Our starting design is an antibody Fv that sits across two helices of a YCII-related domain-containing protein from Nocardioides. Every structure and every shift in binding we discuss comes from computation, with nothing measured.

Target: MNFLLLLGGPDHHDRWDALSKDERDQAHADFIAFEKALVERGTRLAGDAVGRPETARTIHTDGTVTEGPFAESVEQLGGFILIDVPTIDDATELADLLPKRFATEIRPCLEVKLS

Starting design: VH: QVQLQQSGADLVRPGASVKLSCTASGFSKYDNLMHWVKQRPEQGLEWIGRINLNTGRKKYAPKFQDKATLTADTSSNTAYLQLSSLTSEDTAVYYCGRNWSLESWGQGTTLTVSS VL: DIVMTQSQKLMSTSVGDRVSITCKASQIVTNKLAWYQQKPGQSPKPLIYLASKRNTGVPDRFTGSGSGTDFTLTINNVQSDDLADYFCLQYYTDPYTFGAGTKLELK

Predicted complex (target, then binder):
């Protein structure tokens, strides 16, 4: 099954920018540990860090376009990882290896086919 | 390098309970899972379940769900397998193992259930 | 539960031979298959993970192949130290399930 991992938290980008070198190095090591464990249980399909909320554009349902994300939230999206593992419990066990500084939302994908 | 040290051989009576231990020295950077496996000559190897040493989250094989209880002490990196209502069918060698693919195994603990 | 079948319980071989040990899964397990070696009185020794990747310290004469349901452990140039029990494990889904094993002995 495919799962979308959404990483972020309150003031995510400001908190990330404030990390020391050692704290960034530990976060990088945590991502490497996650990737290695993921390959043993499943597959990494995609992932990336995303820009600050003010860099977003939203096309609303009435067709208007605004700068910023479509939902106001204290929680900011910092990145995503798309994975394929057997169950949501597997995704949860793997996500525990991600840096504790992130909140991680685990969302099952519906795998809709458009052809 | 992960080293797994298991508790010594045990001889117990039917109807009793026993608690086997497995202590990890050195850390796997890639997950916190400890698995338990039962081996009997006629039945081969059977996976009992796993526990996350940091969070205490656990998973059981269905056939062991009413026989086995997995616990962990995070401060000592020790996992425990408790077996209840012992019968002669519980006479076996019990192994602990680390990581999703069981890349490290303990030395085994021989349990003998005899009247 | 996924049943792992090793159809050969015993295989006789000679030093220098090439031996192939098979393992068949009752359902697709992708490449989440491992192979182990076990000698009497010892714990299992990991050989192969992800169907084809050698664990650290495993000689090149051990190779794993296959995916999905049909898997093979091949031992080239068999040594006397390779005489042991060999078994597979699927770790694709819970519960983990093992093959019953194939004993390799000297002719």

Numbering runs sequentially along each chain. HC and LC mark the antibody's heavy and light chains, and unmarked residues belong to the target.

At the center, HC Trp100 lies against Ala37, Glu40 and Arg41 on one helix, and Asp90, Glu93 and Leu94 on the other. HC Arg50, Arg57 and Lys59, all in CDR-H2, form salt bridges with that acidic second helix. LC Asp94 pairs with Arg41, while LC Lys32 hydrogen-bonds to the backbone of Val39 and Gly42. This design is our first reference, the best so far, on which each variant builds.

## Variant 1

We begin with HC N32D and N99D plus LC L50M and Y92W, which rank far lower than the reference. All four original residues only graze the target, and the variant has no reliable pose. Perhaps HC Asp99 repels nearby Glu40.

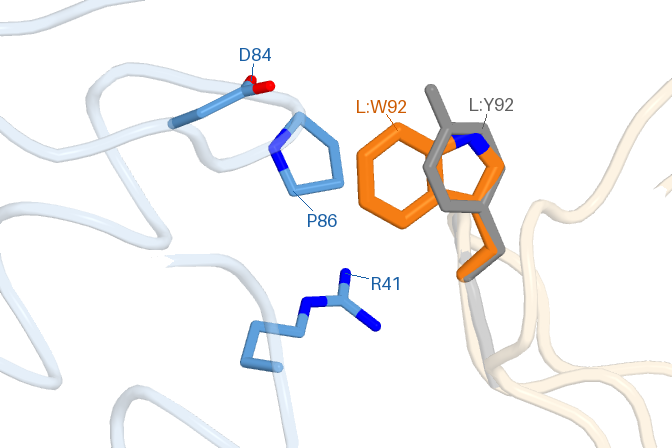
LC Y92W overlaid on the reference pose near Arg41, Asp84 and Pro86, with the old side chain gray, the new one orange and target residues blue. These views use one predicted model apiece and draw its polar contacts as dashes; only those that persist from model to model count as bonds in the text.

## Variant 2

HC D31K and R57Y with LC D94Y are predicted to be very harmful. No dependable pose emerges. The mutations remove HC Arg57's salt bridges to Glu93 and Asp96 and LC Asp94's to Arg41, which may be too much to lose together.

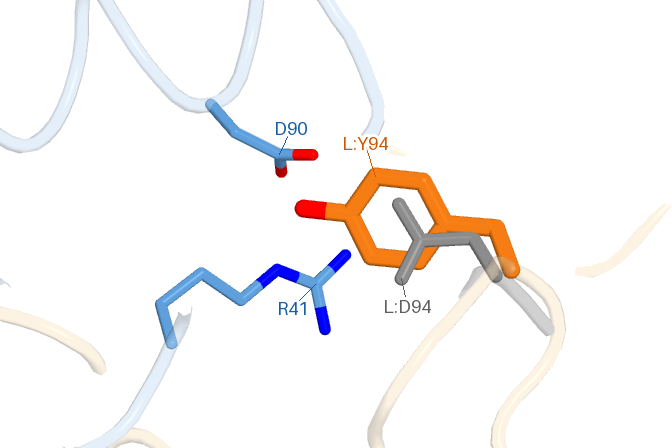
LC D94Y overlaid on the reference pose near Arg41 and Asp90.

## Variant 3

Combining HC K29R, L33Q and T55E with LC K32R scores far below the reference, with an uncertain pose. The HC positions are peripheral, though HC Glu55 would bring an acid near Asp96. At LC 32, arginine keeps the charge but may fit the backbone hydrogen bonds less well.

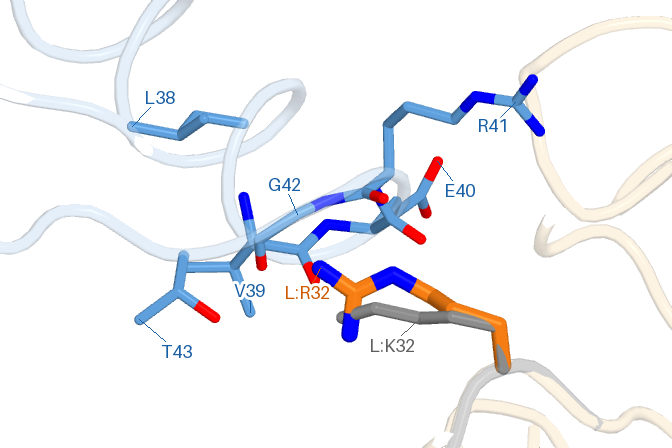
LC K32R overlaid on the reference pose near Val39, Glu40, Arg41 and Gly42.

## Variant 4

Next come HC T55S and S101T with LC Y91T and T93I, and this variant ranks higher. With an extra methyl group, HC Thr101 rests against Glu40, which serine only brushed. LC Thr91 keeps the hydrogen bond to Arg41, since it comes from the backbone. The other two remain marginal. We cannot divide the credit, and all four enter the reference.

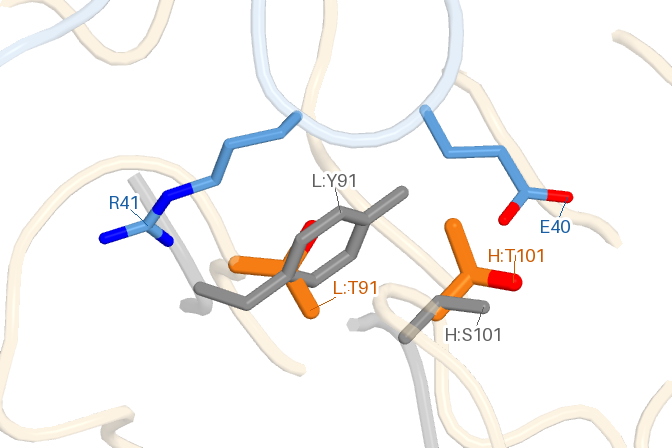
LC Y91T and HC S101T beside Glu40 and Arg41.

## Variant 5

HC R50A and W100Q with LC T91E and Y92D rank far lower and yield no trustworthy pose. The central indole goes, as do HC Arg50's salt bridge to Asp90 and LC Tyr92's ring against Pro86. Two added acids may also suit this acidic surface poorly.

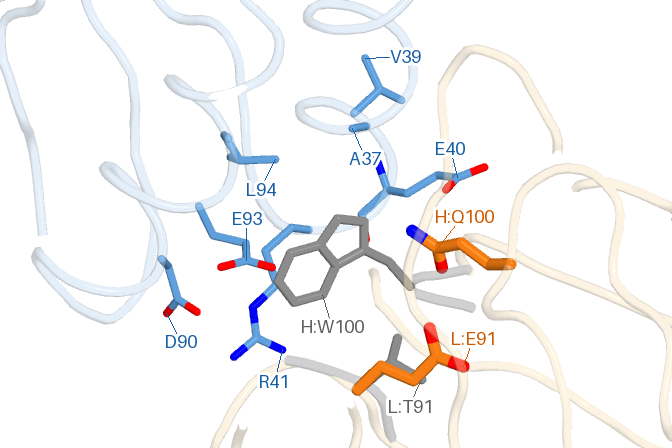
HC W100Q and LC T91E overlaid on the reference pose near Glu40, Arg41 and Glu93.

## Variant 6

With HC K29N, LC L50Y and LC Y92F, the design scores far below the reference and cannot be placed reliably. LC Leu50 had nestled against Val39 and Glu40, where tyrosine may be too bulky.

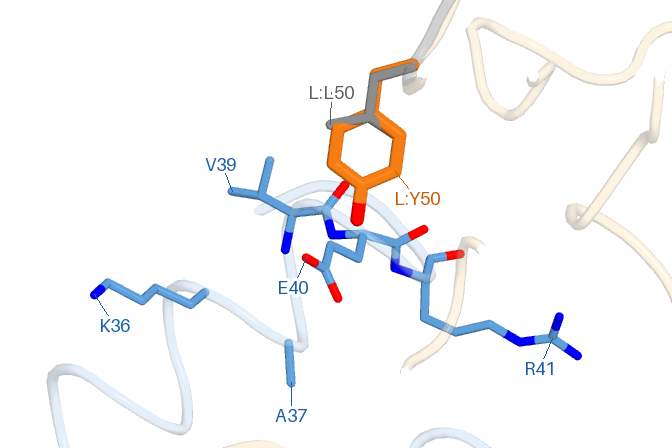
LC L50Y overlaid on the reference pose near Val39 and Glu40.

## Variant 7

LC Y92W, D94Y and Y96R are predicted to be harmless, scoring about level, so the reference stays. LC Trp92 spreads over Asp84, Val85 and Pro86, possibly offsetting the lost hydrogen bond and salt bridge to Arg41. LC Arg96 finds no lasting partner. So LC Y92W and D94Y, both seen earlier, are tolerable in this combination.

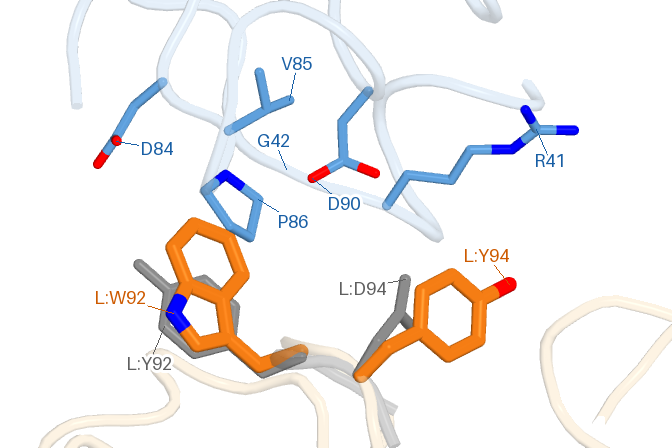
LC Y92W and D94Y with Arg41, Asp84, Pro86 and Asp90.

## Variant 8

HC D31Y and W100H with LC T30K score above the reference. Two idle positions now engage: HC Tyr31 lies on Lys36, Ala37 and Leu97 and hydrogen-bonds to Glu40, while LC Lys30 pairs with Asp84. These gains plausibly outweigh the shorter reach of HC His100, which loses Glu93 and Leu94. All three carry forward.

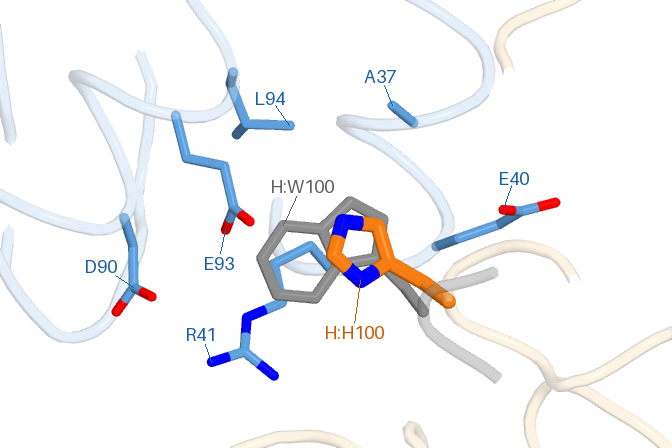
HC W100H among Ala37, Glu40, Arg41, Glu93 and Leu94.

## Variant 9

Now take HC Y31F and R57N with LC L50I, a set predicted to be strongly harmful. Lacking a hydroxyl, HC Phe31 loses the Glu40 hydrogen bond, and neutral HC Asn57 gives up the Asp96 salt bridge. LC Ile50 touches Val39 instead of Glu40. The polar losses seem the likelier cause.

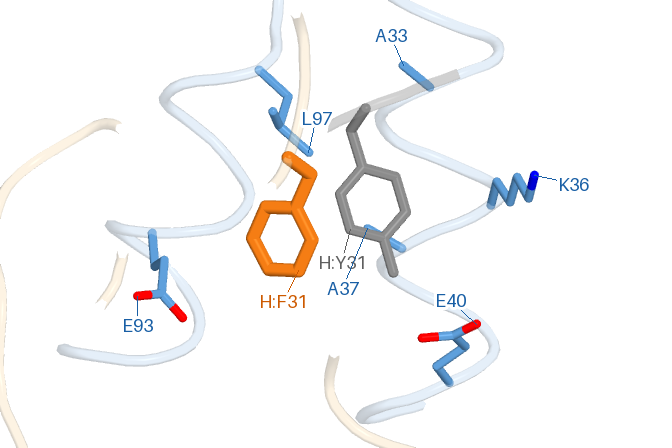
HC Y31F near Ala37, Glu40 and Leu97.

## Variant 10

HC R50E, R57K and T101Q rank far lower, without a credible pose. HC Arg50 had been pairing with Glu93, so reversing its charge probably turns attraction into repulsion. HC Arg57's contacts with Glu93 and Asp96, and HC Thr101's with Glu40, are also at stake.

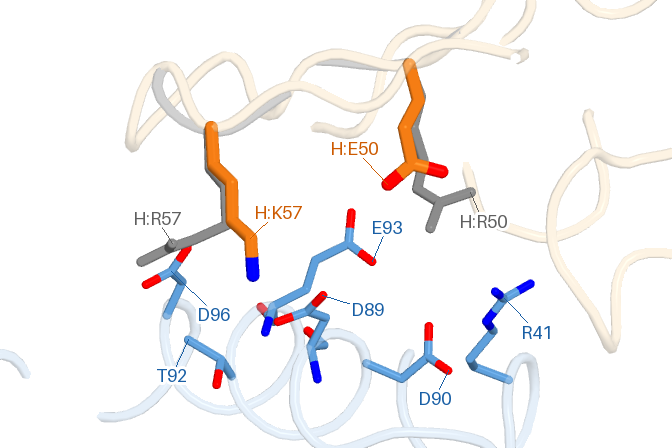
HC R50E and R57K overlaid on the reference pose near Asp90, Glu93 and Asp96.

## Variant 11

The trio HC Y30S, Y31W and T101N scores far below the reference. HC Ser30 loses the tyrosine's contact with Ile32, and HC Asn101 hardly reaches Glu40. HC Trp31 still hydrogen-bonds to Glu40 but trades Lys36 and Leu97 for Glu93 and Leu94. Keeping that bond is apparently not enough.

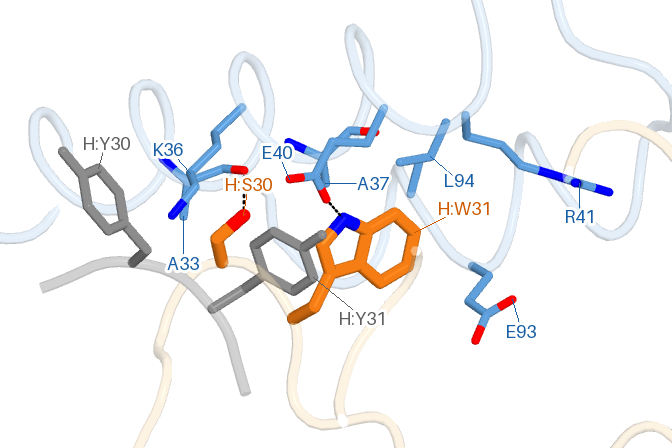
HC Y31W and Y30S near Lys36, Ala37, Glu40 and Leu94.

## Variant 12

Together, HC Y30W, R50H and H100E are predicted to be very harmful, leaving the pose unresolved. HC Glu100 would put an acid by Glu40, while mostly neutral HC His50 is unlikely to preserve the Glu93 salt bridge. HC Trp30 may also crowd Ile32 and Lys36.

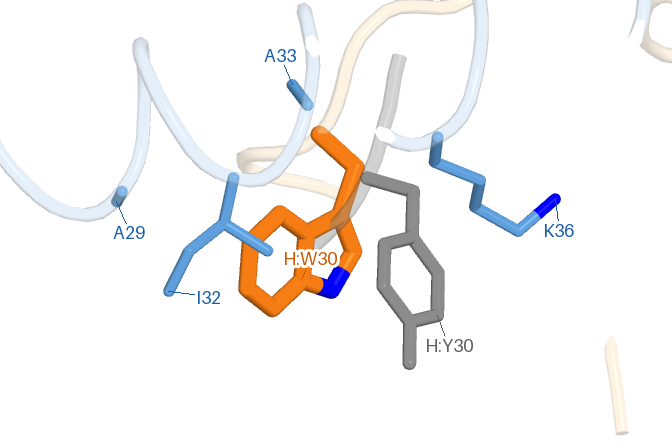
HC Y30W overlaid on the reference pose near Ile32, Ala33 and Lys36.

## Variant 13

HC N52G, S55Y and K59R with LC Y92M rank about even, and the reference stands. The contacts suggest a trade. HC Tyr55 gains Asp96 and Lys100, but HC Arg59 loses the salt bridge to Asp90. LC Met92 keeps its backbone bond to Arg41 while letting go of Pro86.

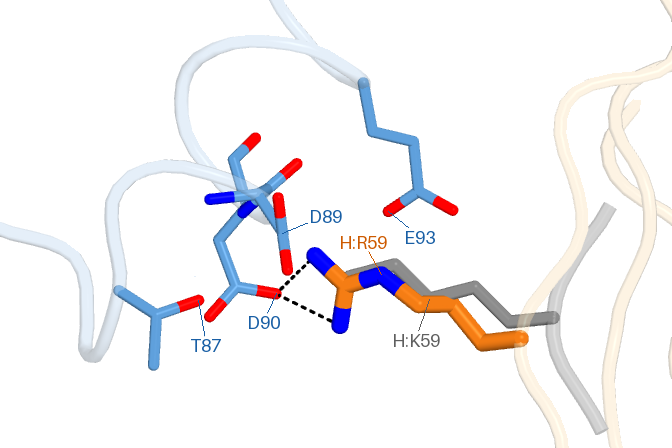
HC K59R near Asp89 and Asp90.

## Variant 14

Three reversions, HC H100W with LC T91Y and I93T, rank far lower. HC Trp100 regains Glu93, and LC Tyr91 keeps the backbone bond to Arg41. However, LC Thr93 loses the hydrophobic contact isoleucine had been making with Pro86, and HC Arg50 parts from Glu93. These changes only partly explain so large a drop.

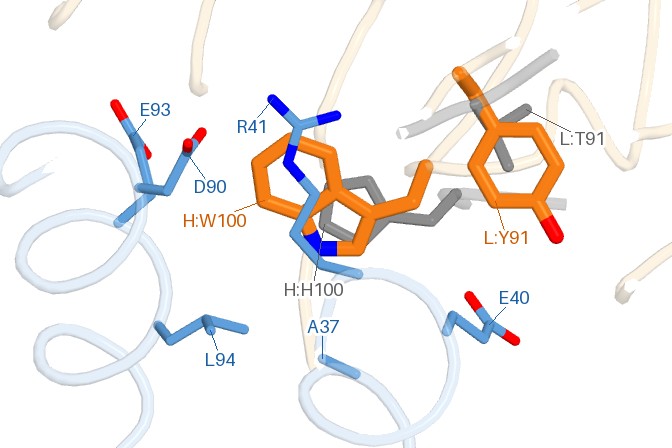
HC H100W and LC T91Y near Glu40, Arg41 and Glu93.

## Variant 15

Here HC H100W comes with HC S28T and N52S, and the set is predicted to be helpful. The indole spans both helices again, adding Glu93 and Leu94. HC Thr28 and Ser52 make no stable contact, though they could act indirectly. All three join the reference. In hindsight, variant 14 more likely suffered from its LC mutations.

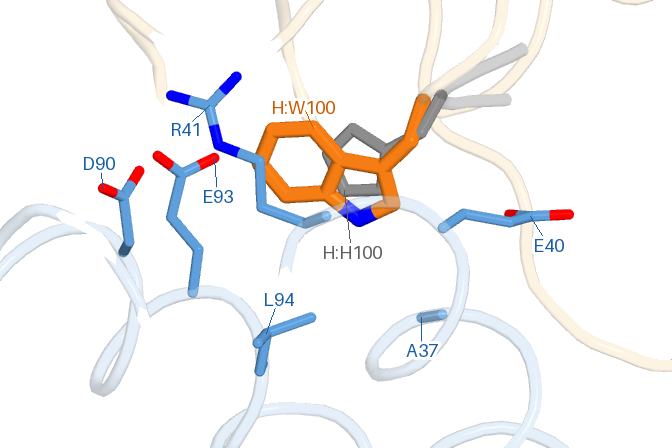
HC H100W among Ala37, Glu40, Arg41, Glu93 and Leu94.

## Variant 16

HC Y30F and S55R with LC T91R and D94I score far below the reference. HC Phe30 keeps the same neighbors, and HC Arg55 turns a hydrogen bond with Asp96 into a salt bridge. But LC Ile94 cannot pair with Arg41, LC Arg91 adds positive charge near it, and HC Trp100 loses Ala37 and Glu93. Disruption at the center may outweigh the new bridge.

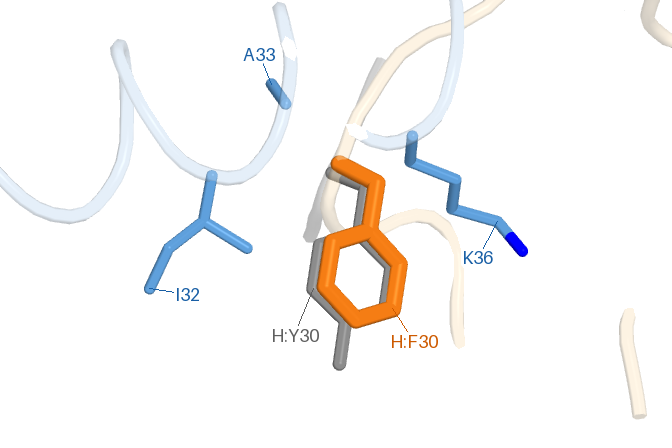
HC Y30F against Ile32, Ala33 and Lys36.

## Variant 17

HC Y31A, S55T and T101L with LC D94A rank far lower, and no convincing pose forms. The alanines remove the ring on Ala37 and Leu97, its hydrogen bond to Glu40, and the Arg41 salt bridge. Those combined losses are a plausible cause.

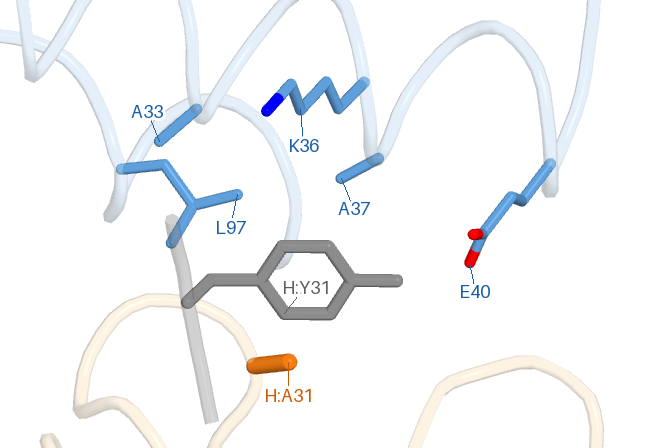
HC Y31A overlaid on the reference pose near Ala37, Glu40 and Leu97.

## What this target wants

Variant 15 is the best overall, ranking far higher than the start, with a confidently predicted interface. It carries HC S28T, D31Y, N52S, T55S and S101T, plus LC T30K, Y91T and T93I.

Final design: VH: QVQLQQSGADLVRPGASVKLSCTASGFTKYYNLMHWVKQRPEQGLEWIGRISLNSGRKKYAPKFQDKATLTADTSSNTAYLQLSSLTSEDTAVYYCGRNWTLESWGQGTTLTVSS VL: DIVMTQSQKLMSTSVGDRVSITCKASQIVKNKLAWYQQKPGQSPKPLIYLASKRNTGVPDRFTGSGSGTDFTLTINNVQSDDLADYFCLQTYIDPYTFGAGTKLELK

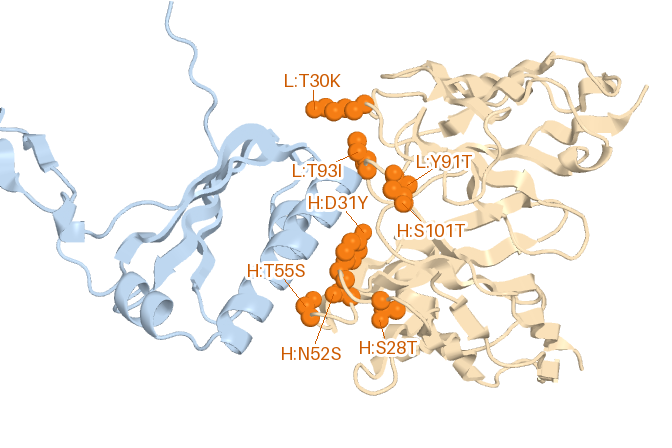
The final complex, with the target pale blue, the binder pale orange and side chains that differ from the start as orange spheres.

Because mutations always came in groups, the preference at any one position is an inference. The predictions favor an aromatic center: tryptophan at HC 100 spanning both helices, with histidine workable, and tyrosines at HC 30 and 31, the latter hydrogen-bonding to Glu40. They favor positive side chains at HC 50, 57 and 59 facing the acidic helix, and lysines at LC 30 and 32 for Asp84 and the backbone around Gly42.

Compact residues suit the neighborhood of Glu40 and Arg41: threonine at HC 101 and LC 91, and leucine at LC 50. Pro86 offers hydrophobic contact to LC 92 and 93. Aspartate at LC 94 complements Arg41, though one variant holds level without it.

The predictions disfavor adding acids near the target's carboxylates, charging LC 91, replacing HC Arg50 or Arg57, and stripping the rings from HC 30, 31 or 100.